Mutational analysis of a minibinder against a Streptomyces recombinase domain protein

The target, a resolvase/invertase-type recombinase catalytic domain-containing protein from Streptomyces, is represented by this sequence: MKQISIARVAAADRRVRVGRYTLVDPGGDPADRLAETHTLVRRHGWQAPITTFDSTGMTDPAIRPQIARLYGAICRKEIDGIVAVSRIDISAFHSVYGDTLAAIRSRGGFLALVRSETTL

The starting binder is a helical miniprotein of 72 residues: MSERKKRLIAQAEEALSKLKEKGVNIDIDLSALTEDELDDLVETLRNAYKDGNYELAVYKARALERKAKARQ

Backbone model:
């Protein structure tokens, strides 16, 4: 009884940790889109130990260095998920977006978007 | 000015001072920022110090100065 109660209290106090992420074109400024992710993170009471961006433009997410860093952080249990502004931070192509979401989920993570999937 | 804003400004000043020790000078008028902007900035500056990657901190400071000027 005491052992179960202690474990339950500890589990209830664990805050969700996320990587805040956006994609910009080469030379682009990520700040405003990342600010949107900060608002969502604060609204949920999550922690954001990583905030980063790729400046590759619309490329296959599998070859982007900073999203790969976030996948690694999920695998190492440093974060629980990724927060982006919209699906365009991942891909405008439905199949590529779906593959990326599956890859995140297969690593035990989640993807949260500030905007709906139909909004850019 | 609220007590929360005063505390956030002090935290931002400390984080800027630590970056200055690393040779990174970021010039920004903290009093012109909102509490939410200051909170985001503090996190960004602390992460930059921890990671040794200052690009995002520079982008954030520039964006916040533009927003603050637009409100004047």
């Amino acid at each position: 009884m005491k052992q179960i109660s202690i474990a339950r209290v500890a589990a209830a106090d664990r805050r969700v940790r996320v990587g805040r992420y956006t994609l910009v074109d080469p030379g682009g400024d990520p700040a405003d889109r990342l600010a949107e992710t900060h608002t969502l993170v604060r609204r949920h009471g999550w922690q954001a130990p990583i905030t980063t961006f790729d400046s590759t433009g619309m490329t296959d997410p599998a070859i982007r260095p900073q999203i790969a860093r976030l996948y690694g952080a999920i695998c190492r249990k440093e974060i629980d998920g990724i927060v982006a502004v919209s699906r365009i931070d991942i891909s405008a192509f439905h199949s590529v977006y779906g593959d990326t979401l599956a890859a995140i989920r297969s690593r035990g993570g989640f993807l949260a978007l500030v905007r709906s999937e139909t909004t850019l | 000015m609220s007590e929360r804003k005063k505390r956030l400004i002090a935290q931002a000043e400390e984080a800027l001072s630590k970056l200055k020790e690393k040779g990174v000078n970021i010039d920004i008028d903290l009093s012109a920022l909102t509490e939410d902007e200051l909170d985001d900035l503090v996190e960004t500056l602390r992460n930059a110090y921890k990671d040794g990657n200052y690009e995002l901190a520079v982008y954030k400071a520039r964006a916040l100065e533009r927003k603050a000027k637009a409100r004047q």

The site combines a target loop and helix spanning Gly27 to Arg42, strand residues including Arg20, Thr51 and Phe53, and the helical Arg69. The binder meets it with its second and third helices. All structures and binding effects described here, however plausible, are computed rather than measured. Each variant mutates the parent, meaning the best binder so far.

The first variant changes arginine 66 to glutamate in the third helix, where the arginine forms a salt bridge with target Asp29. Predicted recognition of the target is far poorer. No reliable binding mode emerges, plausibly because the new carboxylate repels Asp29.

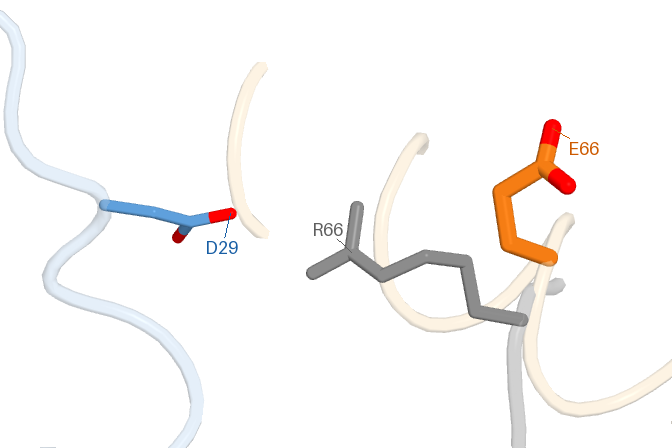
Arginine 66 to glutamate near target Asp29, overlaid on the parent's pose, with the old side chain gray, the new one orange and target residues blue. Here and below, any dashes link polar atoms that lie close in one sampled model; the text counts only contacts that most of the models share.

The next combines alanine 63 to serine with arginine 66 to lysine. Ala63 only grazes target Ala31 and Asp32, while Arg66 pairs with Asp29. Compared with the parent, this binder shows a large gain in predicted affinity and replaces it. Ser63 hydrogen-bonds to target Asp32, whereas Lys66 makes no lasting contact. The new bond is a likely contributor, although neither mutation is tested alone.

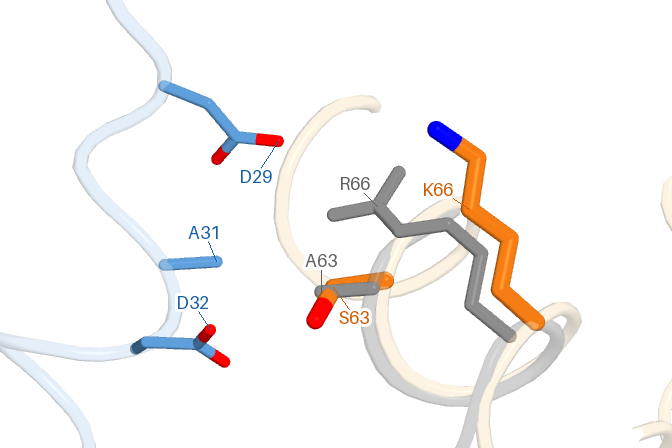
Alanine 63 to serine and arginine 66 to lysine, with target Asp29, Ala31 and Asp32.

Also in the third helix, lysine 60 to alanine and leucine 64 to alanine accompany lysine 66 to arginine. Of the old residues, only Lys60 brushes the target, at Ala31 and Ala35. This variant is predicted to bind more tightly and becomes the parent. Ala60 and Arg66 make only glancing contacts, and Ala64 none. Elsewhere, binder Asn47 gains hydrogen bonds to target Thr51 and the Ala48 backbone, binder Lys50 bonds to the target's Pro49 backbone, and binder Leu56 leaves target Leu34. The binder may be settling differently, but no single mutation can be credited.

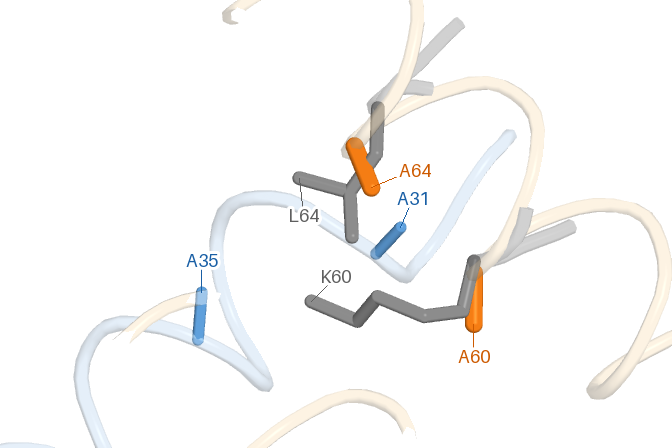
Lysine 60 to alanine and leucine 64 to alanine, with target Ala31 and Ala35.

In the second helix, asparagine 47 to tryptophan is paired with aspartate 51 to glutamate. Asn47 bonds to target Ala48 and Thr51, and Asp51 forms a salt bridge with target Arg69. Under these mutations, modelled binding is much worse. The binder cannot be placed with confidence, perhaps because the larger side chains crowd the target strand.

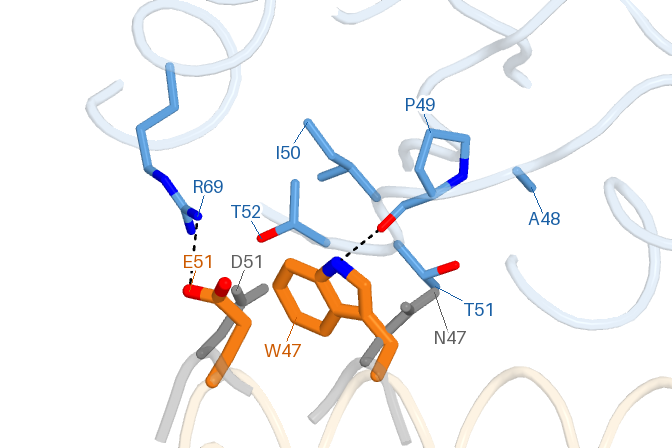
Asparagine 47 to tryptophan and aspartate 51 to glutamate, with target Ala48, Thr51 and Arg69.

Another variant carries aspartate 39 to tryptophan, asparagine 47 to methionine and tyrosine 59 to glutamine. Besides the Asn47 bonds, this affects Asp39, which engages target His38 and Arg42, and Tyr59, which bonds to the target backbone at Gly27 and Gly28 and rests against Pro30 and Phe53. The binder is predicted to underperform the parent by a wide margin. No convincing complex forms, probably because contacts are removed across the site.

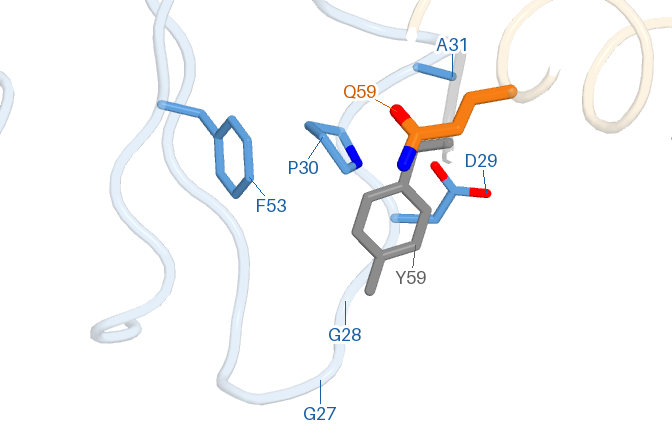
Tyrosine 59 to glutamine, with target Gly27 to Ala31 and Phe53.

Asparagine 47 to tryptophan is then made alone, replacing the amide that bonds to target Ala48 and Thr51. Computed recognition is far poorer. No dependable pose is found, so tryptophan is disruptive even with Asp51 retained, presumably because its bulky ring cannot reproduce the amide's bonds.

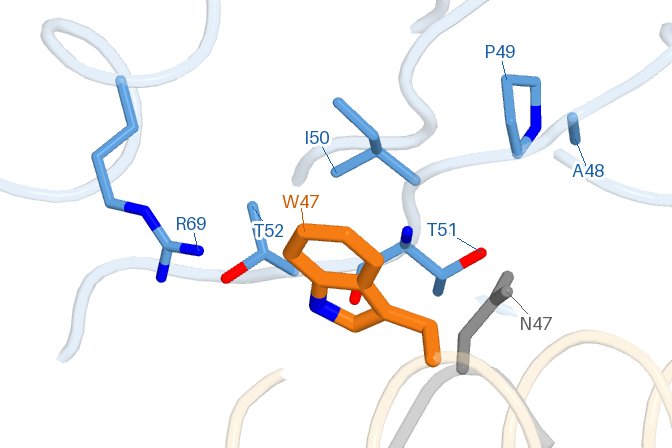
Asparagine 47 to tryptophan, with target Ala48 to Thr52 and Arg69.

Serine 63 to valine exchanges the hydroxyl bonded to target Asp32 for a branched, nonpolar group. Relative to the parent, the variant shows a large loss of predicted affinity. Val63 lies against target Ala31, which apparently does not compensate for the missing hydrogen bond.

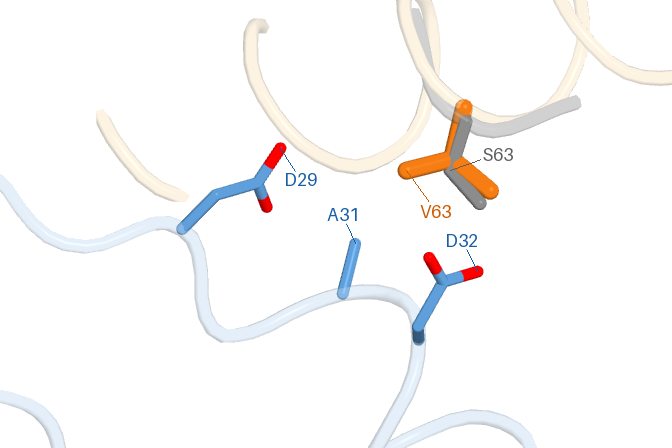
Serine 63 to valine, with target Asp29, Ala31 and Asp32.

Leucine 56 to lysine alters a third-helix residue seated against target Thr51 and Phe53. The resulting binder is expected to be much looser than the parent. It has no well-defined placement, suggesting that this patch needs nonpolar cover and accommodates a charge poorly.

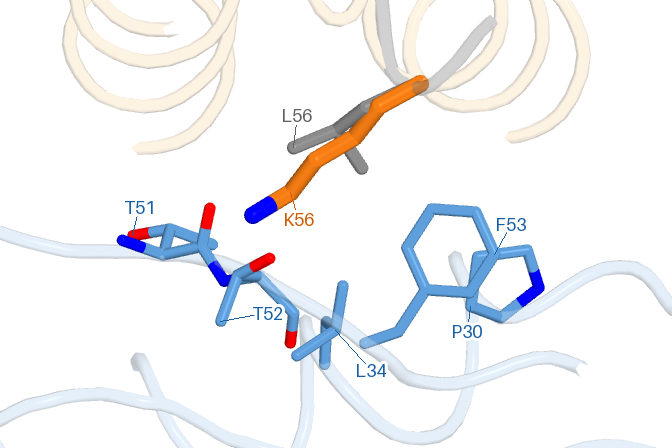
Leucine 56 to lysine, overlaid on the parent's pose, with target Leu34, Thr51 and Phe53.

Alanine 32 to glycine falls in a binder loop, at a position without stable target contact. With this mutation, predicted binding is better, and it is carried forward. Gly32 also stays off the target, but binder Asp40 gains a backbone hydrogen bond with target His38, and binder Asn47 settles against target Thr51. A more flexible loop may let the second helix adjust.

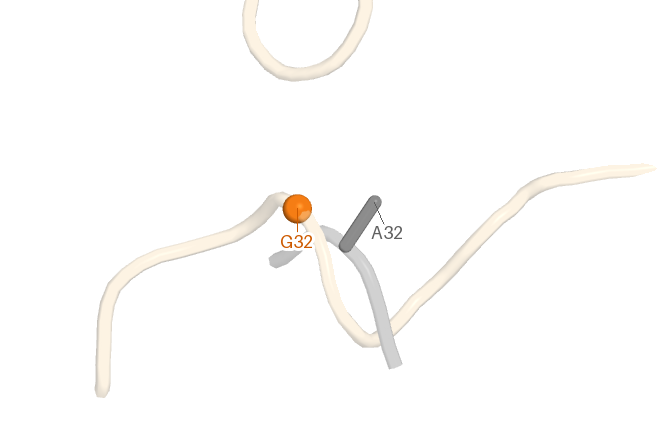
Alanine 32 to glycine, with no target residue near enough to draw.

Asparagine 47 to valine is next combined with aspartate 51 to glutamate. The asparagine bonds to target Ala48 and Thr51, and the aspartate pairs with Arg69. In the predictions, this binder falls far short of the parent. Val47 contacts target Ile50 and Thr51, and Glu51 keeps the salt bridge. Binder Glu43 gains a bond to target His38, while binder Glu55 leaves target Phe53. Loss of the amide's bonds is a likely cause, though the longer acid may contribute.

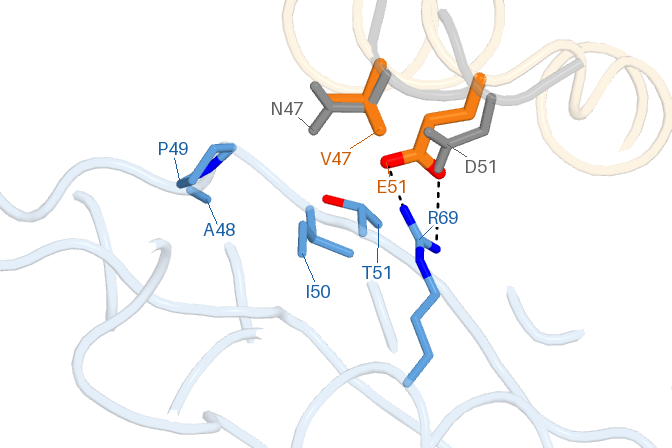
Asparagine 47 to valine and aspartate 51 to glutamate, with target Ile50, Thr51 and Arg69.

Aspartate 39 to glutamate, lysine 50 to arginine and tyrosine 59 to asparagine follow together. On the target, Asp39 holds His38 and Arg42, Lys50 reaches the Pro49 backbone, and Tyr59 covers the Gly28 loop and Phe53. Predicted recognition is much poorer. The binder's position becomes uncertain, possibly through loss of the aromatic ring, although the conservative mutations may also matter.

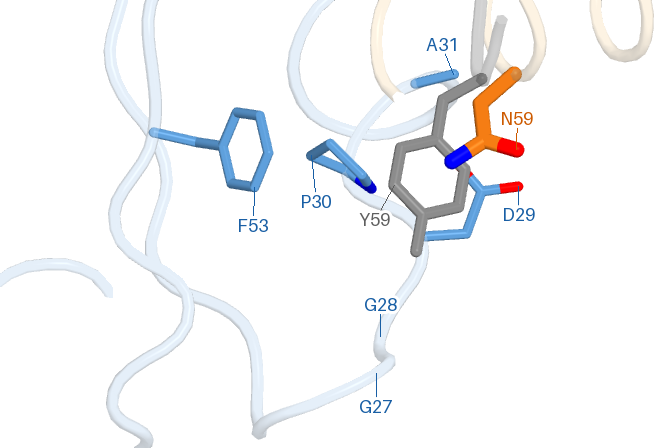
Tyrosine 59 to asparagine, with target Gly27 to Ala31 and Phe53.

Asparagine 47 to isoleucine and serine 63 to histidine change the residues bonded to target Ala48 and Thr51 and to target Asp32, respectively. Against the parent, computed affinity drops sharply. His63 still bonds to Asp32 and leans on target Ala31 and Ala35, while Ile47 contacts target Ile50 without hydrogen bonding. Binder Asp40, Lys50 and Leu56 also lose contacts, suggesting that the new side chains unsettle the wider interface.

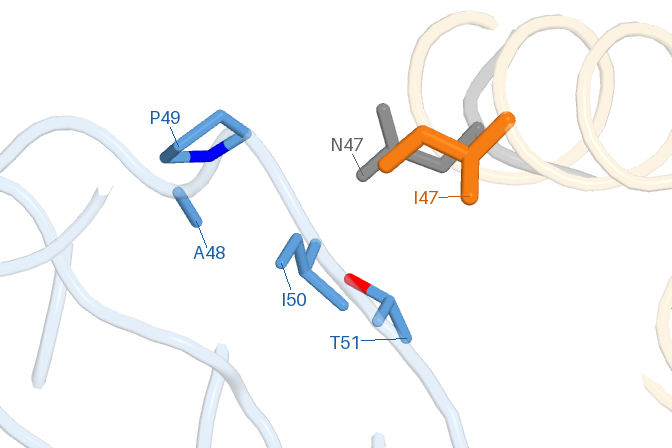
Asparagine 47 to isoleucine, with target Ala48 to Thr51.

The next variant joins aspartate 40 to asparagine, glutamate 43 to phenylalanine and lysine 67 to isoleucine. Both acids form salt bridges with target Arg20, whereas Lys67 only skims target Asp32 and Ala35. Binding is predicted to be far looser. Asn40 hydrogen-bonds to Arg20, Phe43 meets target Ala48, Ile67 makes no lasting contact, and binder Arg66 switches from target Asp29 to Asp32. Leaving Arg20 without its countercharges is the probable cost.

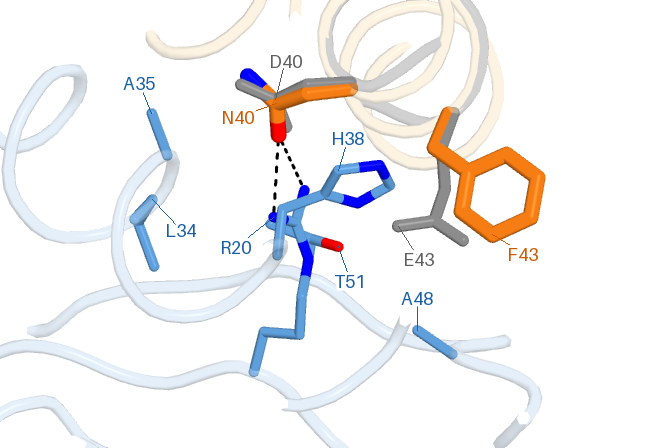
Aspartate 40 to asparagine and glutamate 43 to phenylalanine, with target Arg20, His38 and Ala48.

Asparagine 47 to lysine, aspartate 51 to tryptophan and tyrosine 59 to serine replace partners of target Thr51, Arg69 and the Gly28 loop, respectively. Under this combination, modelled binding is far worse. No credible pose remains, which may reflect the joint loss of hydrogen bonding, charge pairing and aromatic packing.

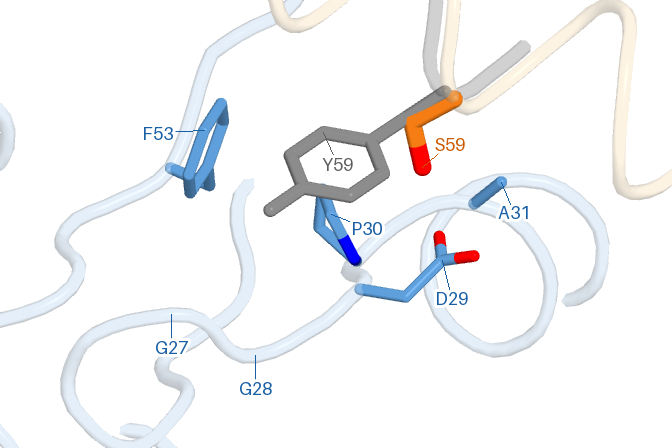
Tyrosine 59 to serine, overlaid on the parent's pose, with target Gly28, Pro30 and Phe53.

Glutamate 43 to lysine reverses the charge of a second-helix residue paired with target Arg20. This binder greatly underperforms the parent in predicted binding. It finds no reliable placement, consistent with repulsion from target Arg20 and nearby Arg42.

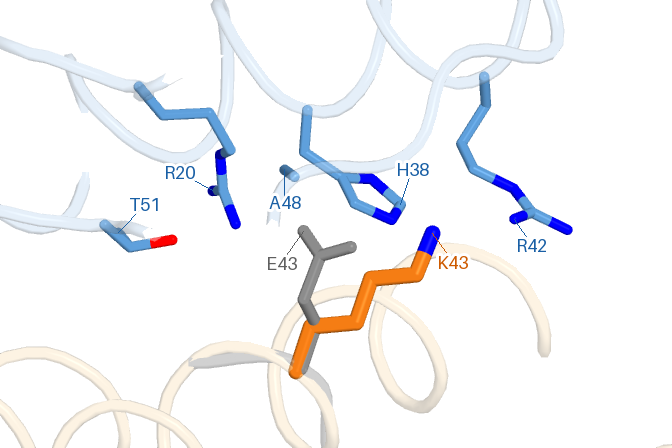
Glutamate 43 to lysine, overlaid on the parent's pose, with target Arg20, His38 and Arg42.

Aspartate 39 to glutamine changes a residue that hydrogen-bonds to target His38 and forms a salt bridge with Arg42. Recognition is predicted to be far poorer. The complex is no longer well defined, suggesting that a longer, neutral amide cannot stand in for the short acid.

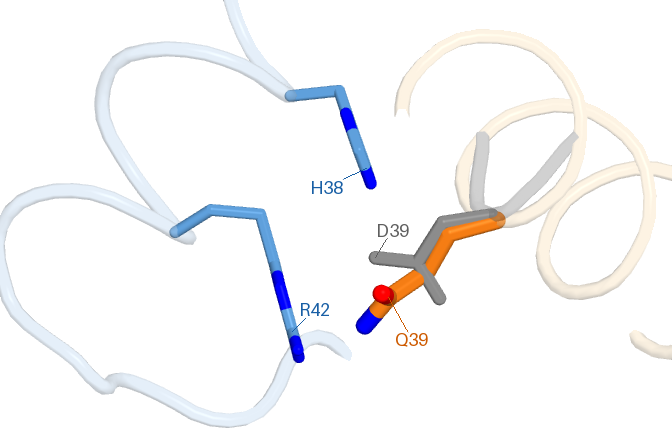
Aspartate 39 to glutamine, overlaid on the parent's pose, with target His38 and Arg42.

Aspartate 40 to serine comes with threonine 44 to serine and, in a loop, asparagine 53 to leucine. Asp40 engages target Arg20, Ala35 and His38, while Thr44 brushes target Arg20 and Thr51, and Asn53 target Thr52 and Phe53. Compared with the parent, predicted affinity is much lower. No trustworthy pose emerges, and Asp40, the most engaged of these residues, is the likeliest source of the loss, though it is not isolated.

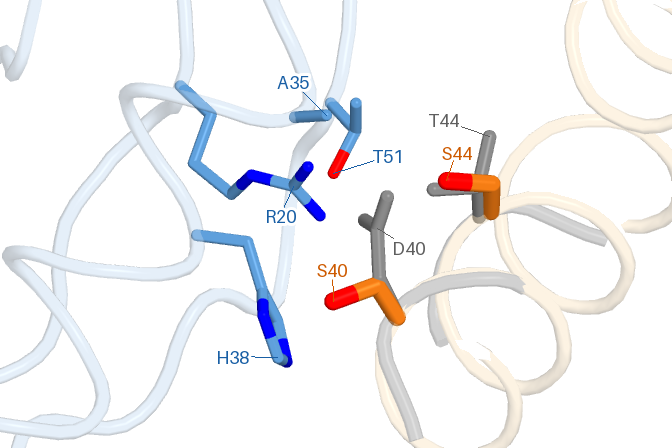
Aspartate 40 to serine and threonine 44 to serine, overlaid on the parent's pose, with target Arg20, His38 and Thr51.

Lysine 20 to arginine lies in the binder's first helix, where the lysine has no persistent target contact. The variant is predicted to bind more tightly than the parent and is retained. The arginine likewise stays off the target, and binder Asn47 loses its packing against target Thr51 while keeping the hydrogen bond. These contacts do not explain the gain.

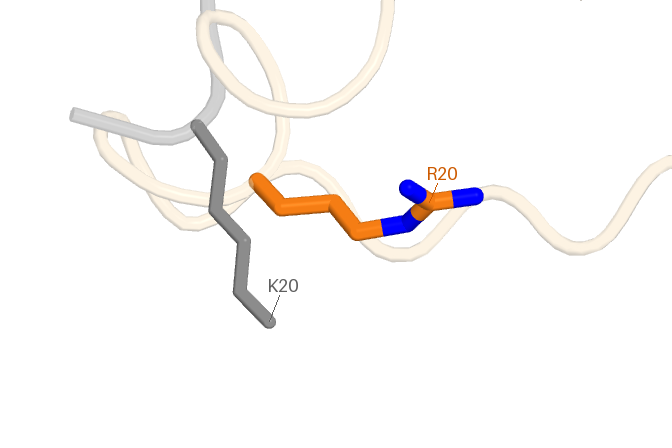
Binder lysine 20 to arginine, with no target residue near enough to draw.

This variant is the best overall, with a confidently modelled interface and far better predicted binding than the starting design: MSERKKRLIAQAEEALSKLREKGVNIDIDLSGLTEDELDDLVETLRNAYKDGNYELAVYAARSAERKAKARQ

It carries lysine 20 to arginine, alanine 32 to glycine, lysine 60 to alanine, alanine 63 to serine and leucine 64 to alanine.

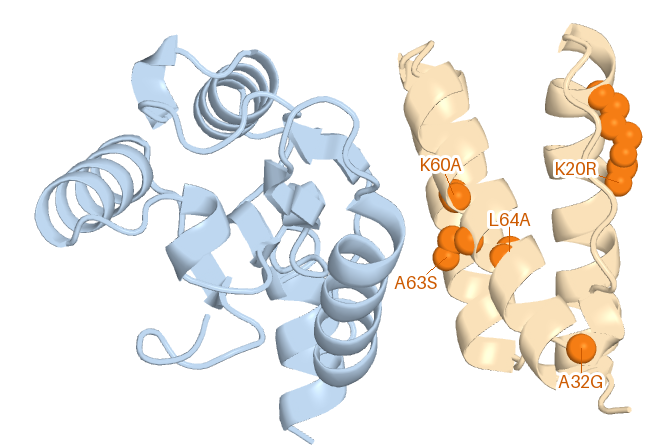
The final complex, with the target pale blue, the binder pale orange and side chains that differ from the start as orange spheres.

The predictions favor a binder whose second helix presents acids to the target's basic residues: Asp39 to His38 and Arg42, Asp40 and Glu43 to Arg20, and Asp51 to Arg69, although Asp40 and Asp51 are never mutated alone. Position 47 favors asparagine, whose compact amide bonds to target Thr51 and the Ala48 backbone, while binder Lys50 reaches the target's Pro49 backbone.

On the third helix, they favor nonpolar Leu56 against target Thr51 and Phe53, and a small hydrogen-bond donor, Ser63, for target Asp32. Aromatic Tyr59 appears to suit the target's Gly28 loop and Phe53, though the evidence comes from combined mutations. Position 66, near target Asp29, accommodates arginine or lysine. The changes to avoid are charge reversal at 43 or 66, loss of the short acid at 39, a bulky or nonpolar residue at 47, lysine at 56 and valine at 63. Outside the interface, modest changes such as glycine at binder position 32 and arginine at 20 can still improve predicted binding.